Target, a DUF4253 domain-containing protein from Leptospira (possibly one domain of it): MQRIFLVLIFLSLFFSSCSKSEIGGNRDKEVLELVRKFTNSKIEKFYIRSQEASKDGEDILLPSPGISLRMKEDEALDLLGKLRPRLEEWKYTIFLTGYDAEFEGGNYNAFYQVVIVYDQDKYELLRKIGTSAPRYNIDTDSIEKKFKQWEEKYSSMRFVIIDSDSISALLMDPPKNPKQLAKEAYDFCPDAVEQNLGSLEEMEKMILEEHLLPLWWD

Starting design, an 89-residue minibinder: PMLRIMELFIERLLDKLDEDPDAVRELVQEVREFLDQLEEEEEERGFGSGRYDDIMDLLRDIVANGARYSADEFRDRLEDVLDEIDRLR

The predicted pose of the binder on its target:
Amino acid sequence: MQRIFLVLIFLSLFFSSCSKSEIGGNRDKEVLELVRKFTNSKIEKFYIRSQEASKDGEDILLPSPGISLRMKEDEALDLLGKLRPRLEEWKYTIFLTGYDAEFEGGNYNAFYQVVIVYDQDKYELLRKIGTSAPRYNIDTDSIEKKFKQWEEKYSSMRFVIIDSDSISALLMDPPKNPKQLAKEAYDFCPDAVEQNLGSLEEMEKMILEEHLLPLWWD
Amino acid sequence: PMLRIMELFIERLLDKLDEDPDAVRELVQEVREFLDQLEEEEEERGFGSGRYDDIMDLLRDIVANGARYSADEFRDRLEDVLDEIDRLR
């Protein structure tokens, strides 16, 4: 009786650990194996931080399908670059969110959540994260509209960073008019040029040479 | 984003000061370390628009005068930094 009971408990625990994919795709085992090839960071469930409960001063964590790894900024960018092409072939999306810092004395290291999801529309992800720039009177819907216009006019895009105050888009095709795209990006996100890249010409070079449109509002 | 990192640092120091008001000298040293990292990143990124200059000057003043602060004076100087961060948002 007791040995049979222990076997049934063990089988139940085994089924629980194998019964559901944390991401929800048909290649989840291969995805997890690929992630483990490059990192030993803890794999966690994906949660989206909501600020709607600001009256209590505490953010609400909302579960979302997918996995997350918390990694130092450089390691997160490196992992994204290594995994994105293969994951995209399998209909998974990898992106960075949840920019944060840890302090040791006065020194800090920046971190991202590296998120992997299956078969999700990038604009749905944008709406879930709720990227906005209140200082500029730019809400999430305005950002979605702008990127949809840019995709029609210049290049299809992938969002490689989606955060509360930033989006970095990878351009999948050479843009037809990169100077004009850079101008429109500057008009829409002045901080990306004025606080980081330094000039409109540097934004144009980022678009042409790195195929990247790095927007953030600080 | 730089303003977010600055705010997190200052709030962390205010929490530490609340837990141990005698830690002022130690926390001023943390401000010195943080300022050193910010100045190194300014060189690398070239955030030369001047937007953060007033915050950087407040931090430099804290480091320069830190040996003289009471806990209340140090708290006031940290809150001055948070006020400047809020002004820029």

The binder's first two helices lie against the target's Tyr99 and a stretch of strands and loop that includes Phe103, Gly105, Gly106 and Tyr108. Its N-terminus and the segment around residue 51 reach the target's Arg135, Gln195 and Asp218. All structures and effects on binding described here are computed by a prediction model, and none is measured in the laboratory. Each mutant is made from the template, the best design so far, and compared with it.

The first mutant is R4N, in helix 1, where the binder's Arg4 hydrogen-bonds to the backbone of the target's Tyr99. When it comes to predicted binding, it stays about where it was. Asn4 only grazes the target's Asp165, and a few polar contacts elsewhere lapse. The Tyr99 bond seems dispensable, and the template is unchanged.

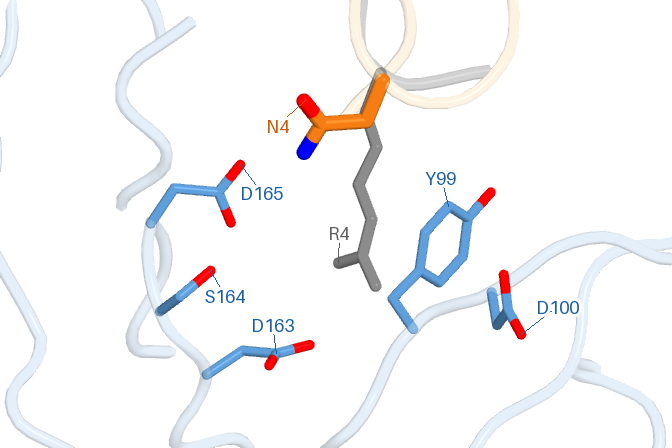
R4N near the target's Tyr99 and Asp165, with the old side chain gray, the new one orange and target residues blue. Dashes in these pictures mark polar contacts in a single prediction; a bond that most other predictions lack is treated as absent in the text.

E41F replaces Glu41 in helix 2, which hydrogen-bonds to the target's Tyr108. Here the mutation keeps predicted binding roughly steady and is not adopted. Phe41 finds no lasting partner, while the binder's Arg45 gains a hydrogen bond to the target's Asn196, which may offset the loss.

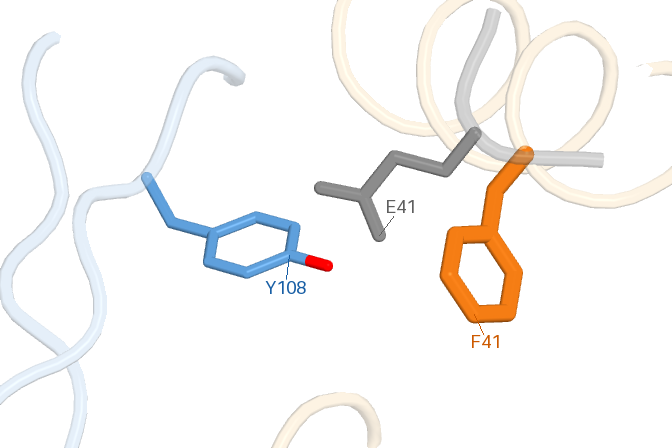
E41F beside the target's Tyr108.

The next mutant pairs F9V with L38I. In helix 1, Phe9 packs against the target's Phe103 and Gly106, and in helix 2, Leu38 brushes Tyr108. From what the model says, the pair likely diminishes binding greatly, so it is dropped. No reliable pose emerges from which to read contacts. Both new residues are beta-branched, which helices tend to disfavor, but this mutant cannot separate their effects.

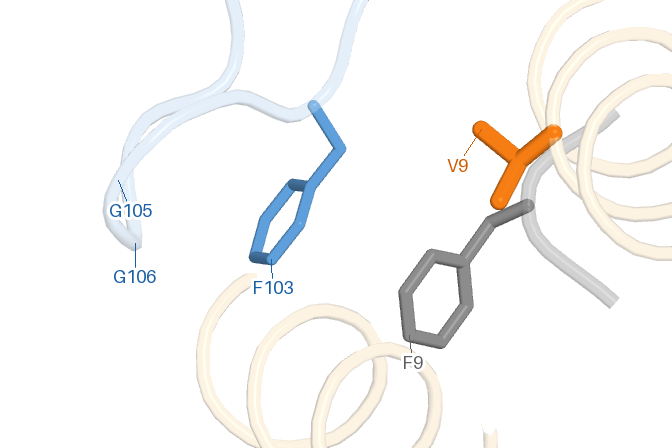
F9V with the target's Phe103, Gly105 and Gly106.

M2V and R4T alter Met2, whose backbone hydrogen-bonds to the target's Asp218, and Arg4, the partner of Tyr99. Under these mutations, predicted affinity hardly moves, and the template stays. Val2 has no stable contact, and Thr4 skims the target's Trp216 and Asp218. A new salt bridge from the binder's Arg45 to the target's Asp74 may help compensate.

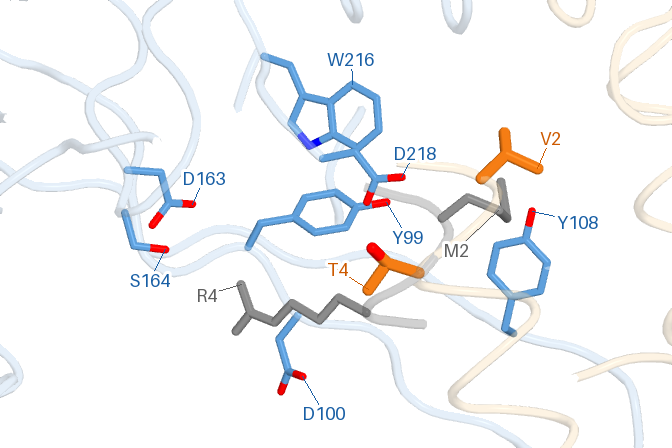
M2V and R4T near the target's Tyr99, Trp216 and Asp218.

R4N is now combined with F9V, changing the residues that touch the target's Tyr99 backbone and its Phe103 and Gly106. Given both, the model expects much diminished binding, and the mutant is discarded. The pose shifts, Asn4 makes only glancing contact, and Val9 reaches Phe103 but not Gly106. Since R4N alone is neutral, the smaller side chain at position 9 is the likelier cause.

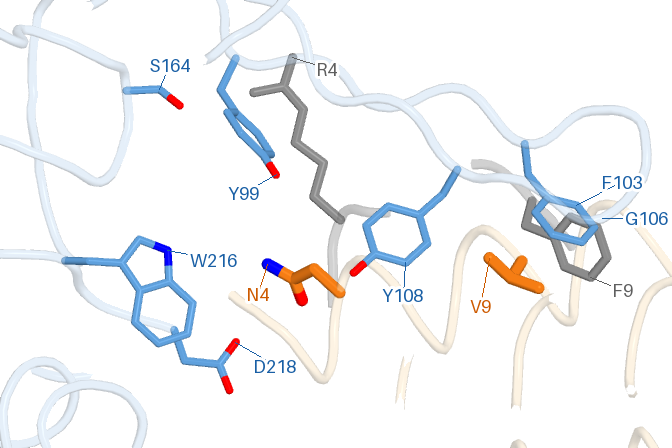
R4N and F9V with the target's Tyr99, Phe103, Gly106 and Asp218.

L8R and E30Y replace Leu8 in helix 1, which rests on the target's Phe103, and Glu30 in helix 2, which rests on Gly105. If both are applied, binding is predicted to go up, and this mutant becomes the template. Arg8 forms a salt bridge with the target's Asp100, Tyr30 covers Gly105 and Gly106, and the binder's Arg4 now pairs with Asp165. A positive charge suits this acidic patch, and a flat ring can lie close against glycines. Either mutation, or both, could account for the gain.

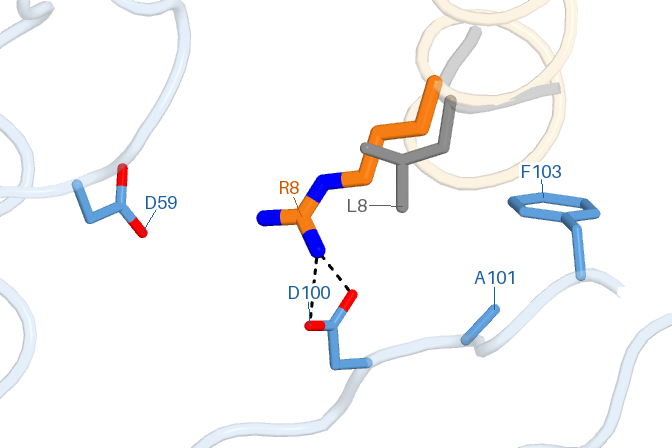
L8R with the target's Asp100, Ala101 and Phe103.

E33K reverses the charge of Glu33 in helix 2, which packs against the target's Gly106 and hydrogen-bonds to its backbone. As for predicted binding, it gets worse, and Glu33 stays. Lys33 keeps the packing but loses the bond, and the binder's Phe9 slips off Gly106. A carboxylate can accept a hydrogen bond from a backbone NH and lysine cannot, which may explain the cost.

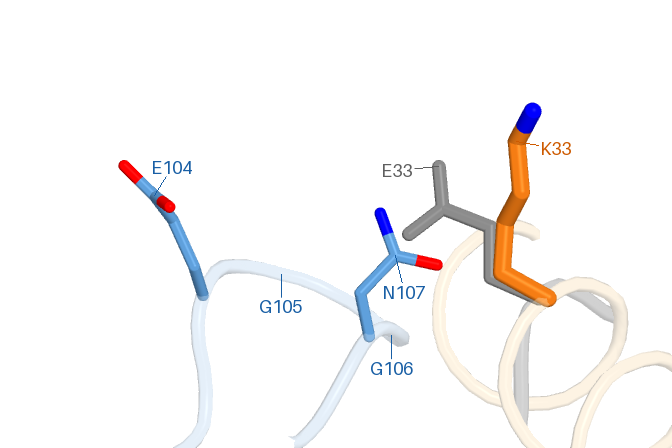
E33K beside the target's loop from Glu104 to Asn107.

R51F changes a binder loop residue with several partners. Arg51 lies on the target's Gln195, forms a salt bridge with Asp191 and bonds to the Asp218 backbone, while sitting near the positive Arg135. Here the mutation raises predicted binding and joins the template. Phe51 keeps only the Gln195 contact. The binder's Leu3 also settles onto Gln195 and its Arg8 gains a bond to the target's Ala101 backbone, although backbone bonds from Met2 and Leu3 to Asp218 disappear. Relief of charge repulsion and packing by the ring plausibly outweigh the lost polar contacts.

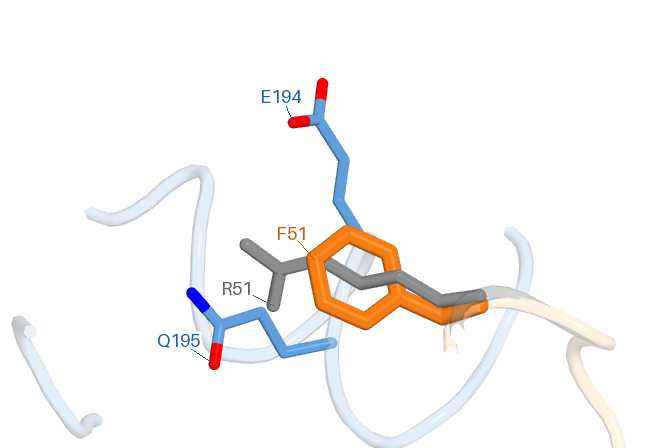
R51F by the target's Glu194 and Gln195, with the old binder laid onto the new pose.

F9V is now made alone, at the ring that spans the target's Phe103 and Gly106. From what the model says, it likely diminishes binding, so Phe9 remains. Val9 touches only Phe103, and the binder's Ile5 loses the target's Ala101. Valine appears too short to fill this space, consistent with both double mutants that contain it.

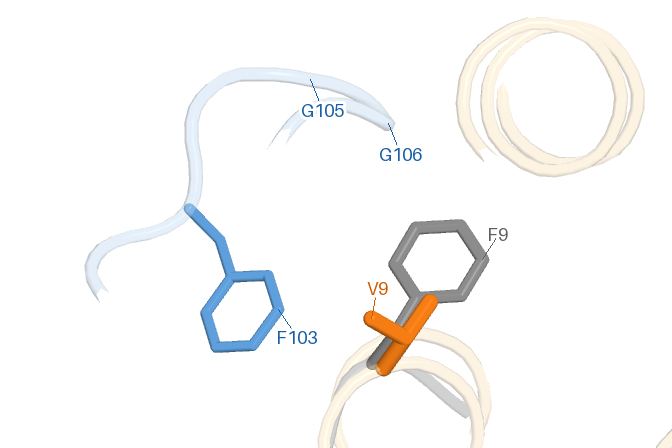
F9V facing the target's Phe103 and Gly106.

P1K replaces the N-terminal Pro1, which sits against the target's Tyr99 and Trp216. Under this mutation, predicted affinity is essentially unmoved, and the template keeps proline. Lys1 retains both contacts and adds a hydrogen bond to the target's Ser166. Such a bond at a flexible chain end may be worth little.

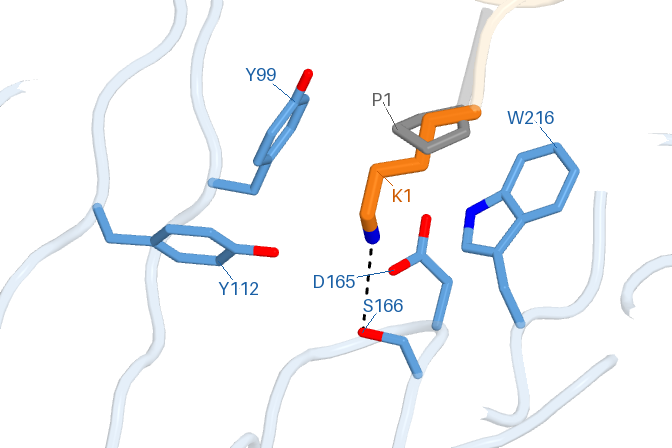
P1K among the target's Tyr99, Ser166 and Trp216.

Q37Y and L38K change neighbors in helix 2. Gln37 packs against the target's Tyr108 and bonds to its backbone, while Leu38 only brushes it. Given the pair, the model expects diminished binding, and neither is kept. The pose shifts, Tyr37 touches Phe103 and Tyr108 without the hydrogen bond, and Lys38 has no steady partner. The binder's Ile5 also leaves Tyr108. The lost bond or the charge replacing a hydrophobic residue could be responsible.

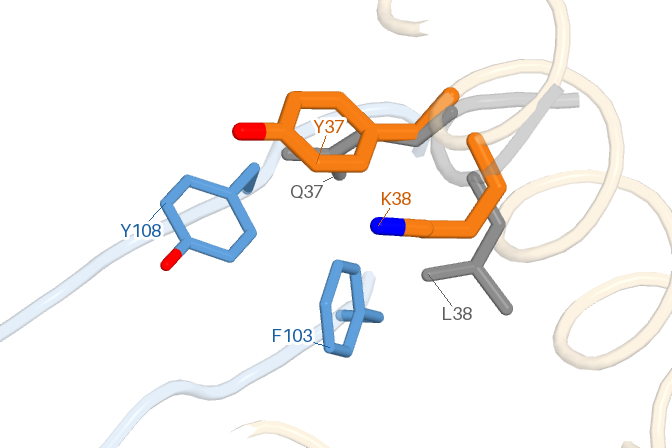
Q37Y and L38K near the target's Phe103 and Tyr108, with the old binder laid onto the new pose.

E33Y comes with S49L. Glu33 bonds to the target's Gly106 backbone, and the loop residue Ser49 grazes Gly198. If both are applied, binding is predicted to go down sharply, and the template stands. Tyr33 rests on Gly106 without the bond, Leu49 makes no lasting contact, and the binder's Arg12 loses its bond to the target's Gly105. Weaker anchoring on the glycine loop probably contributes, though S49L may share the blame.

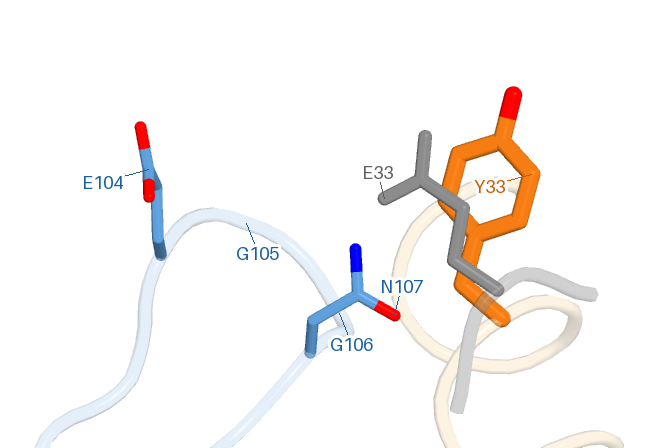
E33Y next to the target's Gly105, Gly106 and Asn107.

F47L and R89K alter the loop residue Phe47, in light contact with the target's Asn196, and the C-terminal Arg89, which packs against Arg135 and Asp218 and forms a salt bridge with the latter. When it comes to this pair, predicted binding gets worse, so it is set aside. Leu47 remains peripheral, and Lys89 sits by Arg135 without the bridge. Uncompensated repulsion is a plausible cause, but F47L is not tested separately.

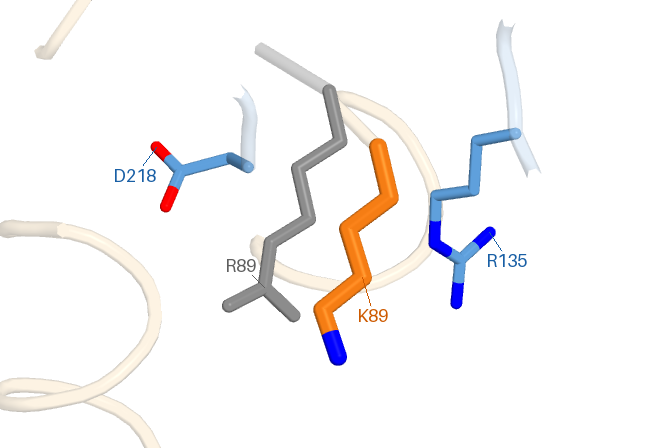
R89K with the target's Arg135 and Asp218.

F51T and Y52N change two rings that lie on the target's Gln195, with Tyr52, in helix 3, also bonding to its backbone. Here the mutations lower predicted binding and are not kept. Thr51 still touches Gln195, but Asn52 has no stable contact, and the salt bridge from the binder's Arg89 to the target's Asp218 breaks. The smaller pair probably covers Gln195 too poorly.

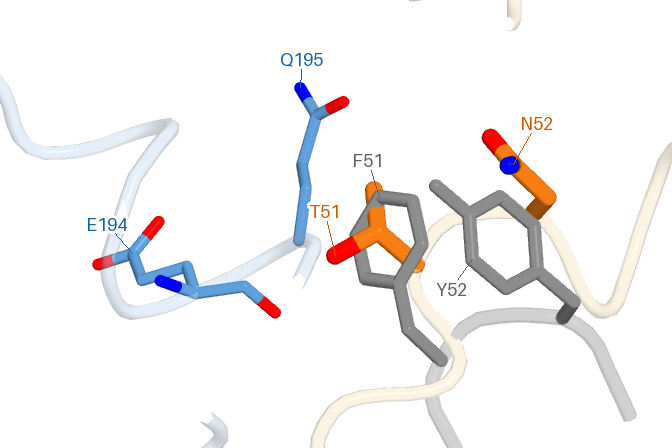
F51T and Y52N beside the target's Glu194 and Gln195.

R12H replaces Arg12 in helix 1, which lies along the target's Phe103 and bonds to the Gly105 backbone. From what the model says, this likely diminishes binding, and Arg12 stays. His12 keeps the packing but not the bond, and the binder's Ile5 and Arg8 both lose the target's Ala101. Histidine seems to lack the reach needed.

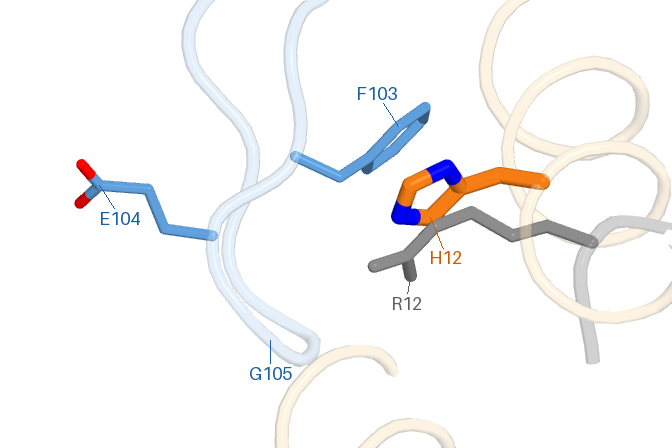
R12H with the target's Phe103, Glu104 and Gly105.

S49Y and R89W replace Ser49, which grazes the target's Gly198, and Arg89, the salt-bridge partner of Asp218. Under these mutations, predicted affinity moves downward, leaving the template in place. Tyr49 spreads over the target's Gln195 to Gly198 and bonds to the Asn196 backbone. Trp89 packs against Arg135 and Asp218 and bonds to Arg135 through its own backbone. The added contacts do not explain the drop, though losing the salt bridge and the binder's Leu3 contact with Gln195 might.

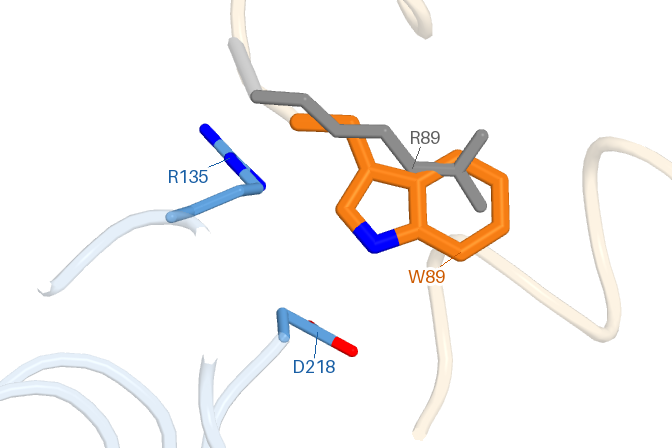
R89W by the target's Arg135 and Asp218, with the old binder laid onto the new pose.

F51I exchanges the ring lying on the target's Gln195 for a branched hydrophobic side chain. Given this mutation, the model expects diminished binding, so Phe51 stays. Ile51 still touches Gln195, and the contacts offer no clear explanation. The result suggests that removing the original arginine's charge is only part of the benefit, and that a broad, flat side chain matters too.

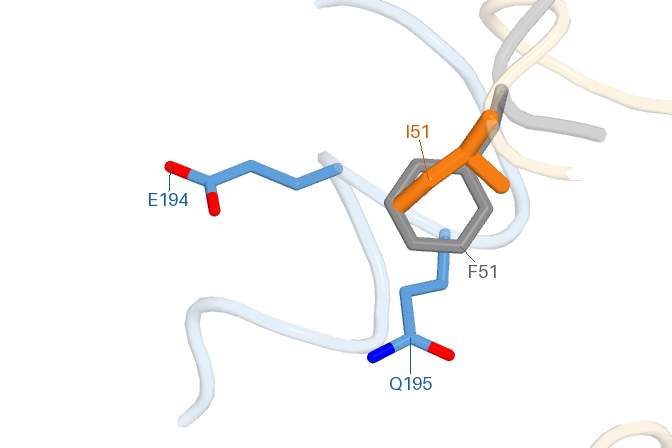
F51I next to the target's Glu194 and Gln195.

E33F substitutes for the glutamate bonded to the target's Gly106 backbone. If it is applied, binding is predicted to go down, and the template is retained. Phe33 packs against Gly106 but cannot make the bond. Lysine and tyrosine lose the same bond, which suggests that packing alone is insufficient here.

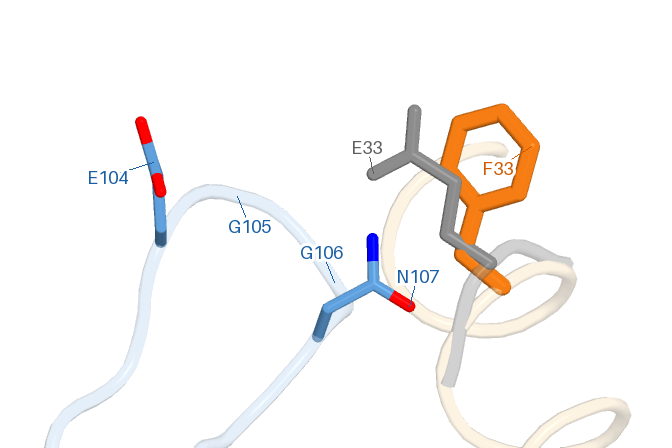
E33F alongside the target's Gly105, Gly106 and Asn107.

The best design overall carries L8R, E30Y and R51F. It is predicted to bind far better than the starting design, with a confidently modelled interface.

Final design: PMLRIMERFIERLLDKLDEDPDAVRELVQYVREFLDQLEEEEEERGFGSGFYDDIMDLLRDIVANGARYSADEFRDRLEDVLDEIDRLR

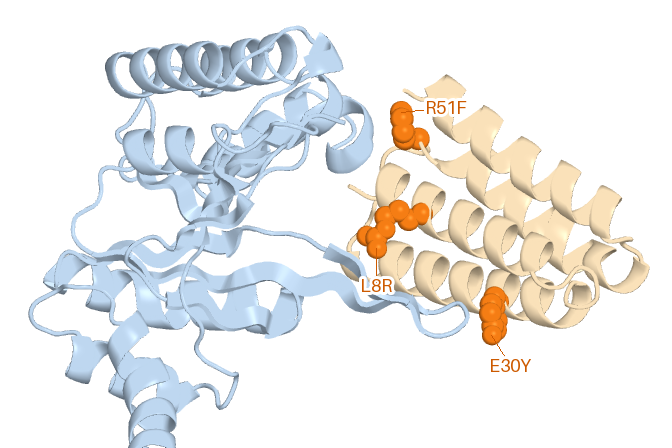
The final complex, with the target pale blue, the binder pale orange and the side chains that differ from the start as orange spheres.

The predictions favor a binder that covers the target's Phe103, Gly106 and Tyr108 with hydrophobic side chains, including Ile5, Phe34 and especially a large ring at position 9. They also favor hydrogen bonds to the exposed backbone there, from the binder's Arg12 to Gly105, Glu33 to Gly106 and, less certainly, Gln37 to Tyr108. Arg8 facing the target's Asp100 and Tyr30 over the glycines are favored as a pair. On the other side of the site, the model prefers the binder's Phe51 and Tyr52 against Gln195 and its Arg89 paired with Asp218, although the evidence for positions 52 and 89 comes only from double mutants.

Binder positions 1, 2, 4 and 41 tolerate the changes tried, with no predicted gain. The predictions argue against valine at 9, histidine at 12, lysine or an aromatic ring at 33, and arginine or a smaller branched residue at 51. Extra bulk at 49 brings no predicted benefit in either pair that includes it.